# Fitting a nanobody to a BrnT family toxin

The surface this nanobody covers on its target, a BrnT family toxin from Hyphomicrobiales, consists mostly of beta strands and their connecting loops. Exposed tryptophans and other nonpolar side chains lie along it, bordered by acidic residues. All structures and outcomes described here are computed rather than measured.

Target sequence: MKRGDIIFEWDEAKRERTRLDRGLDFADAPLFFDGRKIVVIPSPRDGEERWRTIAKIEGAYYALIWMWRGDVLRVISMRRAHAGEERAHRTIHGE

Starting nanobody: EVQLVESGGGLVQAGGSLRLSCVASGIDYDLFNFAWYRQPPGNERDWVATISQDDTYYADSVKGRFTVSRDNAKNTLYLQMNSLEPEDTATYYCWDPLRFIWGQGTLVTVSS

Backbone model:
Amino acid sequence: MKRGDIIFEWDEAKRERTRLDRGLDFADAPLFFDGRKIVVIPSPRDGEERWRTIAKIEGAYYALIWMWRGDVLRVISMRRAHAGEERAHRTIHGE
Amino acid sequence: EVQLVESGGGLVQAGGSLRLSCVASGIDYDLFNFAWYRQPPGNERDWVATISQDDTYYADSVKGRFTVSRDNAKNTLYLQMNSLEPEDTATYYCWDPLRFIWGQGTLVTVSS
């Protein structure tokens, strides 16, 4: 599957809560997969593989937690990156 | 161009063993994460195992039977499958989450 062909899904109630509480929208998840520099970290939980993708978007660093559900990319959470995650991105990409 | 090519699949009796390989070409893979997924006939693709820089992780259904490893000198990832069961029958895929690429898959059929 090419990045441009990714089908995203999420819990709509959690999307709305994230918008209200953090000013972030799960609908922006495609920005983490648009070819920009990223860091990807495995984040397994409860017998499932989850992935944590760190990206710099408009000057700030964010984390997307997601998993494969079949062929669909399920967004689980979106937040500002922690200092260590930001530092990892800067280090790996020479920033 | 980056490619992942799986091999080592085939027909095996229940209780048997197979080792799958995933050869990565086009770049140096010695500092990245990989995962194995499998798709049983007629079902969705499911996670099997992940290898990171520091650790390995397994789905509950394969713990103690499967081992993921890598040989950086050969740019090759391995999945050692022991004590195979008919429910392990699937096409096995190697996945690179950083580059967002799948291999072509290798079929494993476990007969009773």

Numbering is sequential along each chain and follows no antibody scheme. Every mutation is in the binder, and each candidate is built from and compared with the current lead, initially the starting nanobody.

## 1. Tyr57Leu

Tyr57, in CDR2, rests against target Pro44. With leucine here, computed binding goes down. Leucine still reaches Pro44, but a flat aromatic ring probably covers proline better than a branched chain does.

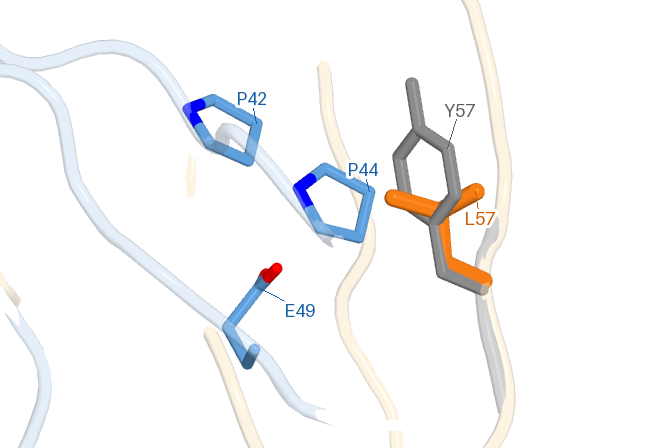
Tyr57Leu near target Pro42, Pro44 and Glu49, with the old side chain gray, the new one orange and target residues blue. Dashes in these pictures mark polar contacts in a single prediction; only those that persist from model to model count as bonds in the text.

## 2. Pro97Trp

Pro97, in CDR3, sits against target Val40 and Trp51. This candidate underperforms badly in silico. No reliable complex is predicted, suggesting that the space is too tight for an indole ring.

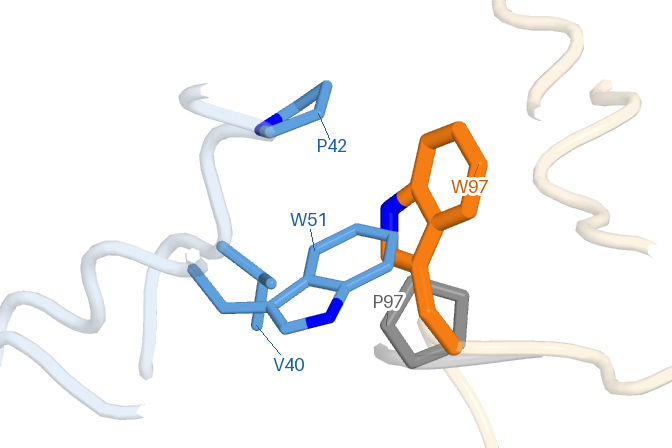
Pro97Trp with target Val40, Pro42 and Trp51.

## 3. Leu98Val/Phe100Pro

In CDR3, Leu98 touches target Ile38 and hydrogen-bonds through its backbone to target Arg3. Phe100 nestles among target Arg3, Ile6, Phe33, Trp66, Trp68 and Leu73. Predicted affinity falls sharply. Val98 meets target Val40 instead, while Pro100 only grazes Arg3 and Phe33. Emptying that largely hydrophobic pocket is a plausible cause, though the two mutations are not separated.

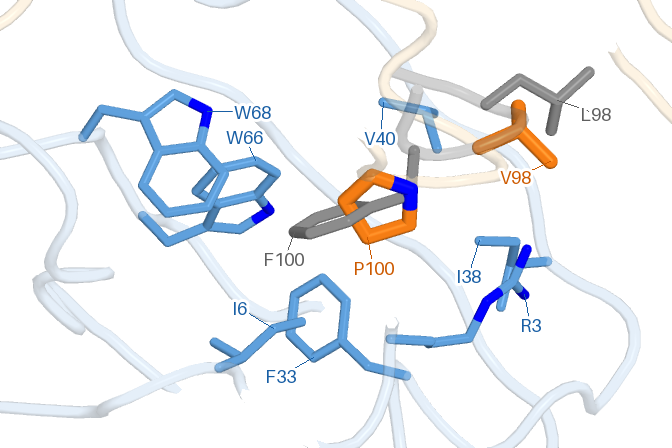
Leu98Val/Phe100Pro with target Arg3, Ile6, Phe33, Ile38, Val40, Trp66 and Trp68.

## 4. Ala59Leu/Phe100Thr

Ala59, in CDR2, just brushes target Gly47, while Phe100 fills the pocket. The pair is predicted to be very harmful, and no dependable binding geometry emerges. Short, polar threonine seems poorly suited to the pocket, but this candidate alone cannot assign blame.

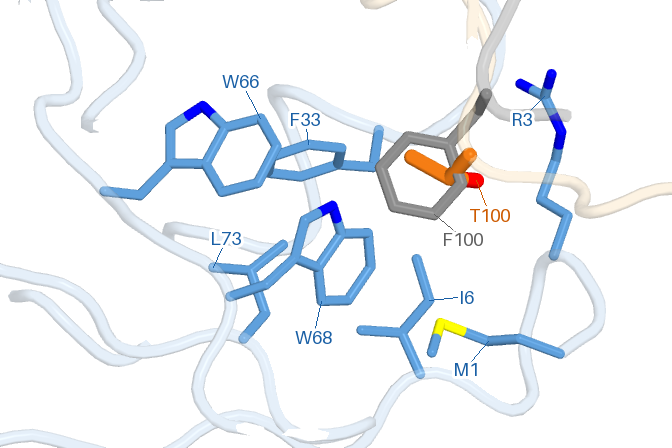
Phe100Thr with target residues including Phe33, Trp66 and Trp68.

## 5. Phe100Leu

This time only the ring lying against target Phe33, Trp66, Trp68 and their neighbors is replaced. Computed binding goes down steeply. Leu100 retains only Phe33, and a new salt bridge from binder Arg45 to target Asp71 does not compensate. Hydrophobicity alone seems insufficient: the side chain probably must also reach the tryptophans.

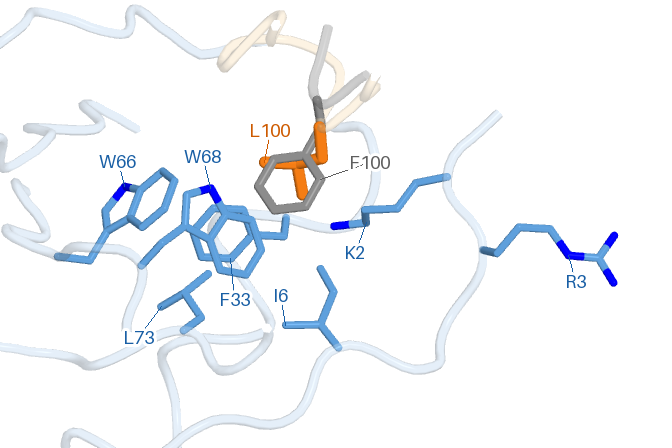
Phe100Leu with target residues including Ile6, Phe33, Trp66, Trp68 and Leu73.

## 6. Asn33Val/Pro97Ala

Asn33, in CDR1, hydrogen-bonds to the backbone of target Val40 and touches target Pro42; Pro97 contacts target Val40 and Trp51. Together the mutations are predicted to be harmless, with no clear gain, so the current lead stays. Val33 exchanges the hydrogen bond for contact with Trp51, and Ala97 keeps Trp51 but loses Val40. Gains and losses may cancel.

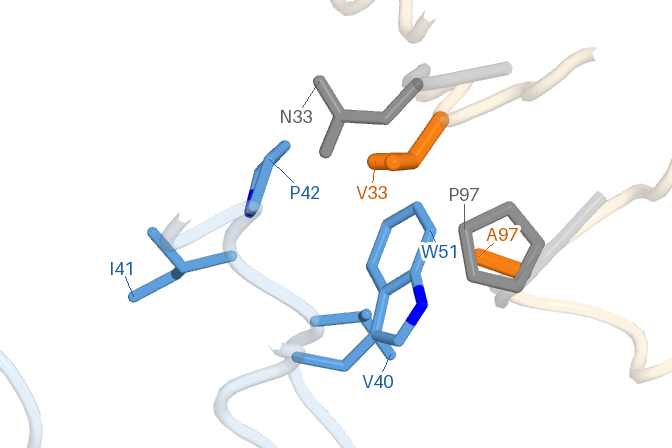
Asn33Val/Pro97Ala with target Val40, Ile41, Pro42 and Trp51.

## 7. Asn33Phe

The same asparagine, beside target Val40 and Pro42, now becomes aromatic. Predicted affinity falls a long way, and the complex cannot be modelled with confidence. Since valine was accommodated, bulk is a likelier problem than the missing hydrogen bond.

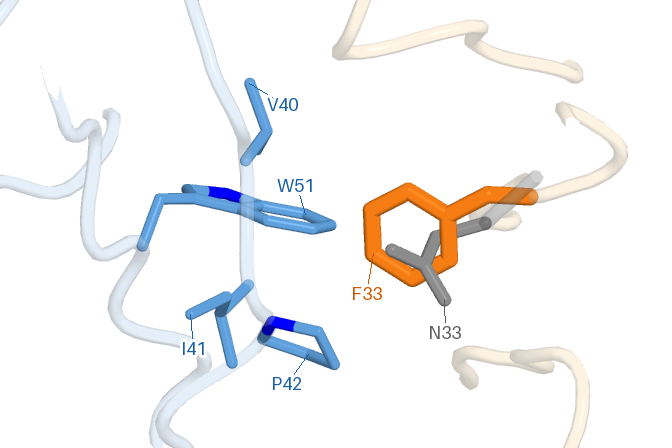
Asn33Phe with target Val40, Ile41, Pro42 and Trp51.

## 8. Trp95Phe/Leu98Asn

Trp95, in CDR3, lies against target Trp51 and Trp68, while Leu98 contacts target Arg3 and Ile38. The candidate outperforms in silico and becomes the current lead. Phe95 keeps both tryptophans and adds target Trp66, and Asn98 shifts to target Val40. Binder Trp47, Thr50 and Tyr57 also gain contacts. The smaller ring may let the surfaces settle closer, although either mutation could contribute.

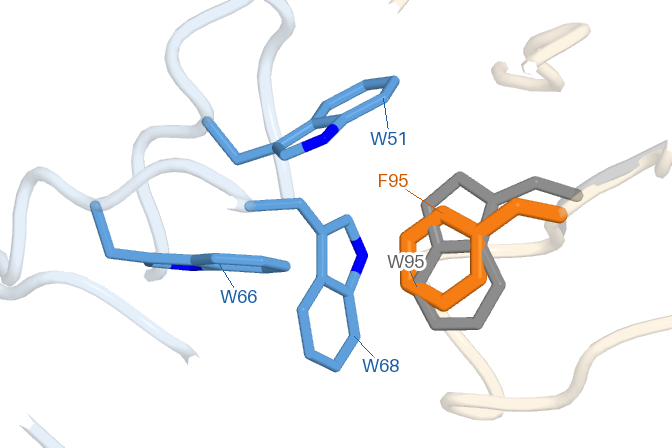
Trp95Phe with target Trp51, Trp66 and Trp68.

## 9. Phe100Met

In the current lead, Phe100 touches target Ile6, Phe33, Trp66, Trp68 and Leu73. Computed binding goes up with methionine, which is carried forward. Met100 gives up Ile6 and Leu73 but holds the aromatic residues. Its long, flexible chain and polarizable sulfur may suit those rings, reaching where leucine, tested in an earlier background, did not. The contacts alone do not explain its advantage over phenylalanine.

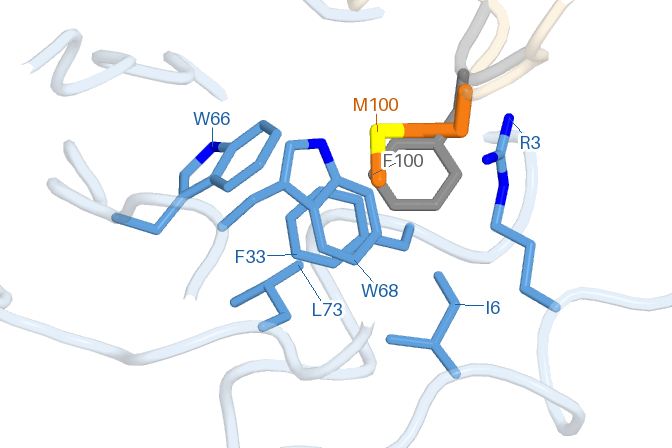
Phe100Met with target Arg3, Ile6, Phe33, Trp66, Trp68 and Leu73.

## 10. Tyr57Ile/Asn98Phe

Tyr57 now spans target Pro42 and Pro44, and Asn98 touches target Val40. The combination is predicted to be harmful. Phe98 adds target Ile38, but Ile57 loses Pro42 and binder Trp47 loses Pro44. As in candidate 1, removing the tyrosine ring may be costly, though Phe98 could share responsibility.

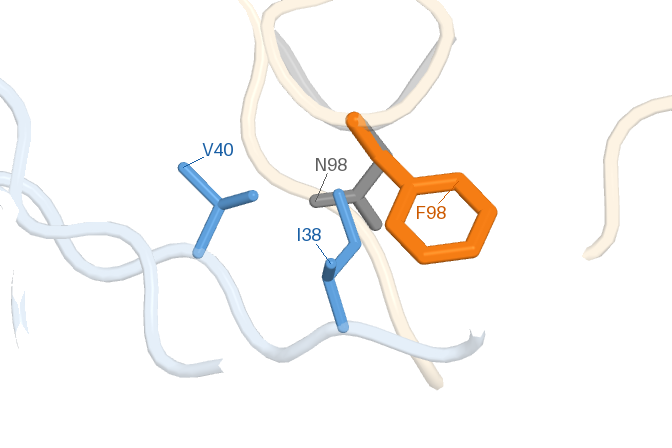
Asn98Phe with target Ile38 and Val40.

## 11. Phe95Trp

Phe95 sits among target Trp51, Trp66 and Trp68, and this mutation restores the original residue. Predicted affinity falls markedly. Trp95 misses Trp66, and binder Trp47 again loses target Pro44. Because Asn98 remains, this reversal isolates the value of phenylalanine, probably a matter of better fit.

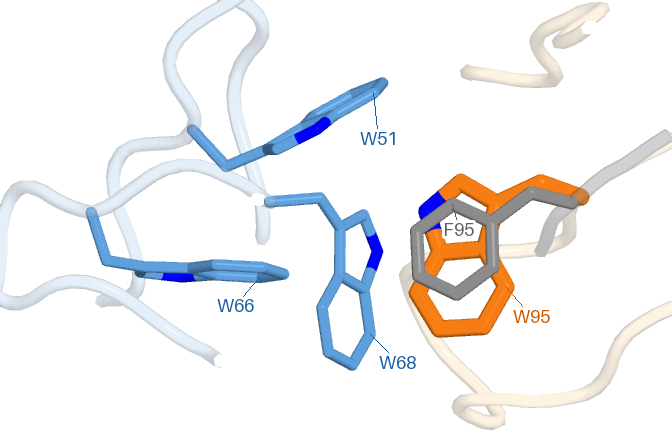
Phe95Trp with target Trp51, Trp66 and Trp68.

## 12. Phe95Leu

The ring contacting target Trp51, Trp66 and Trp68 gives way to an aliphatic chain. The candidate underperforms in silico. Leu95 makes only glancing contact with Trp51 and Trp68, so it likely underfills the site and forfeits aromatic interactions.

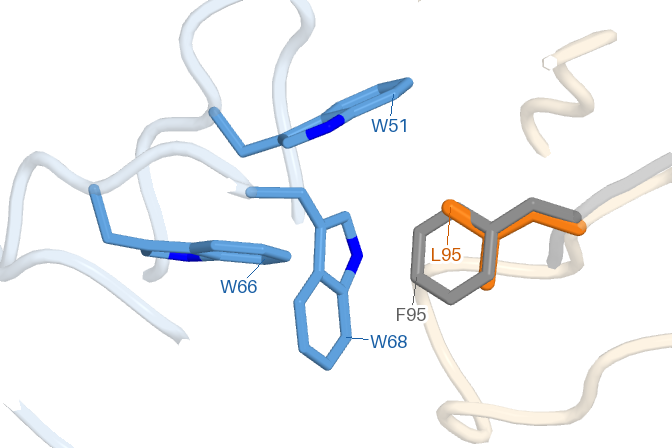
Phe95Leu with target Trp51, Trp66 and Trp68.

## 13. Ala35Tyr

Ala35, in CDR1, places its methyl group against target Trp51. With tyrosine, computed binding goes down drastically, and no credible docked arrangement is found. Where a methyl already reaches the target, a ring probably forces the proteins apart.

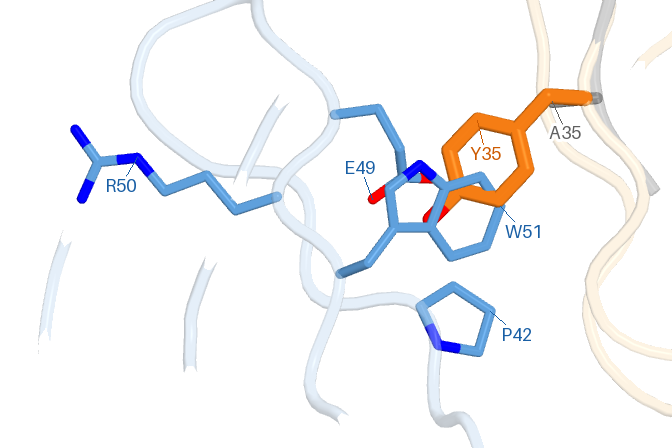
Ala35Tyr laid onto the earlier design's pose, with target Pro42, Glu49, Arg50 and Trp51.

## 14. Arg99Gly

Arg99, in CDR3, has no consistent contact with the target. Predicted affinity is essentially unchanged, and the current lead is kept. Gly99 skims target Arg3, while binder Asn98 loses target Val40. The arginine side chain apparently contributes little.

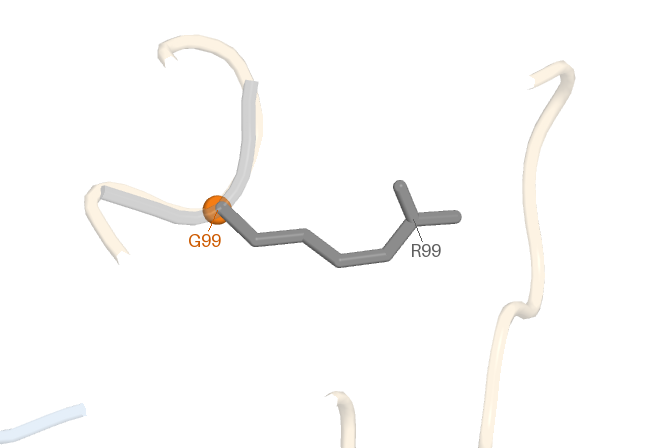
Arg99Gly, with no target residue close enough to be drawn.

## 15. Asn33Val/Ala59Leu

Asn33 still hydrogen-bonds to the backbone of target Val40 and touches target Pro42, and Ala59 hardly reaches target Gly47. The pair is predicted to be helpful, making this the current lead. Val33 contacts Pro42 and target Trp51, while Leu59 settles against Gly47. Both plausibly bury more nonpolar surface, but neither is tested alone. Leucine's acceptance here also points toward Thr100 as the trouble in candidate 4.

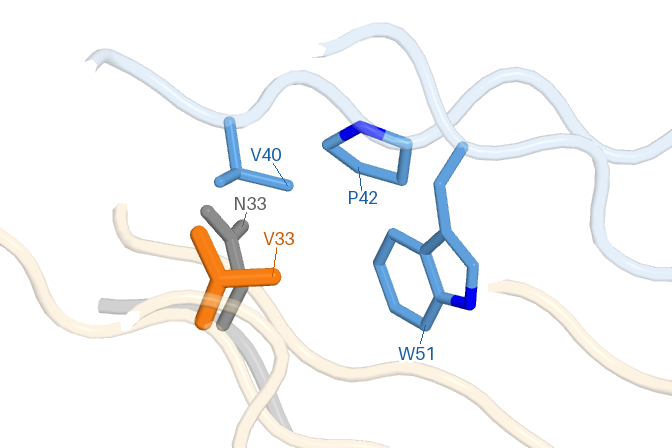
Asn33Val with target Val40, Pro42 and Trp51.

## 16. Phe95Tyr

This mutation adds a hydroxyl to the ring between target Trp51, Trp66 and Trp68. Predicted affinity falls. Tyr95 hydrogen-bonds to Trp68 but loses Trp66. Binder Tyr37 and Glu44 lose their contacts with target Trp68 and Gly70, respectively, and the salt bridge from binder Arg45 to target Asp71 disappears. Accommodating the hydroxyl seems to cost more than its hydrogen bond returns.

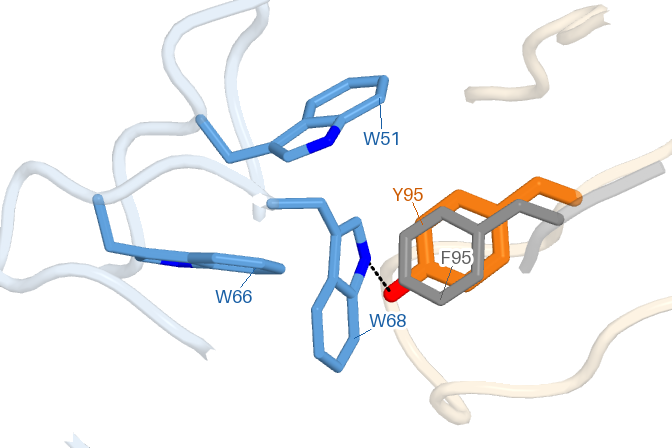
Phe95Tyr with target Trp51, Trp66 and Trp68.

## 17. Phe95Trp

Phe95, still touching target Trp51, Trp66 and Trp68, reverts to tryptophan, now alongside Val33 and Leu59. The candidate underperforms heavily in silico. Trp66 is lost again, supporting the inference that the larger ring fits this cluster poorly.

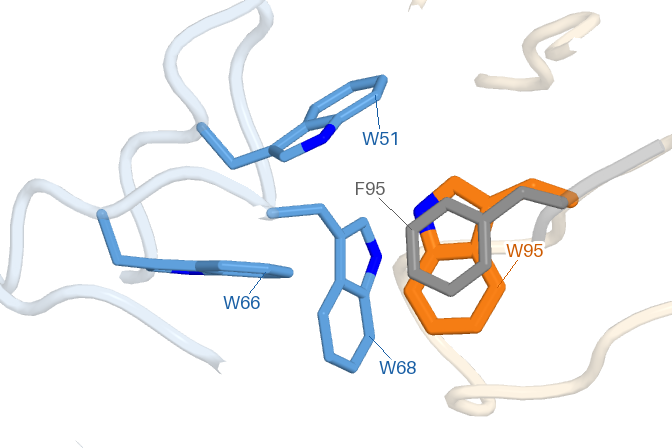
Phe95Trp with target Trp51, Trp66 and Trp68.

## What this target wants from a binder

The best design is candidate 15, which carries Asn33Val/Ala59Leu/Trp95Phe/Leu98Asn/Phe100Met. It has a confidently modelled interface and far outperforms the starting nanobody in silico.

Final nanobody: EVQLVESGGGLVQAGGSLRLSCVASGIDYDLFVFAWYRQPPGNERDWVATISQDDTYYLDSVKGRFTVSRDNAKNTLYLQMNSLEPEDTATYYCFDPNRMIWGQGTLVTVSS

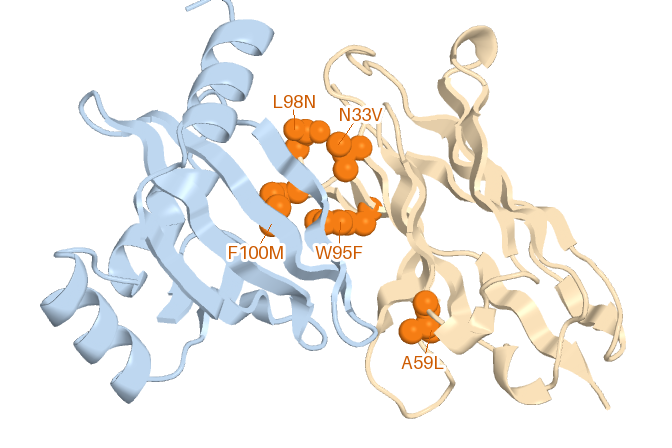
The whole final complex, with the target pale blue, the binder pale orange and side chains that differ from the start as orange spheres.

The predictions favor closely fitted nonpolar side chains against target Trp51, Trp66 and Trp68. Binder position 95 does best with phenylalanine, ahead of tryptophan, tyrosine and leucine. Position 100 favors methionine, long enough to reach target Phe33, Trp66 and Trp68, with phenylalanine next.

Near target Val40, Pro42 and Trp51, the predictions favor compact binder residues: Val33, Ala35 and Pro97. Tyr57 supplies a ring over target Pro42 and Pro44, and Leu59, favored together with Val33, covers target Gly47. Binder position 99 appears tolerant, while the preference at 98 remains unresolved.

The binder's framework also carries the modelled interface, although these positions are never mutated. Tyr37 hydrogen-bonds to target Trp51, Trp47 lies along target Gly47 to Glu49, Trp102 touches target Trp68, and Arg45 pairs with target Asp71.

The predictions argue against large rings at binder positions 33, 35 and 97, shorter side chains at 100, and aliphatic replacements at 57.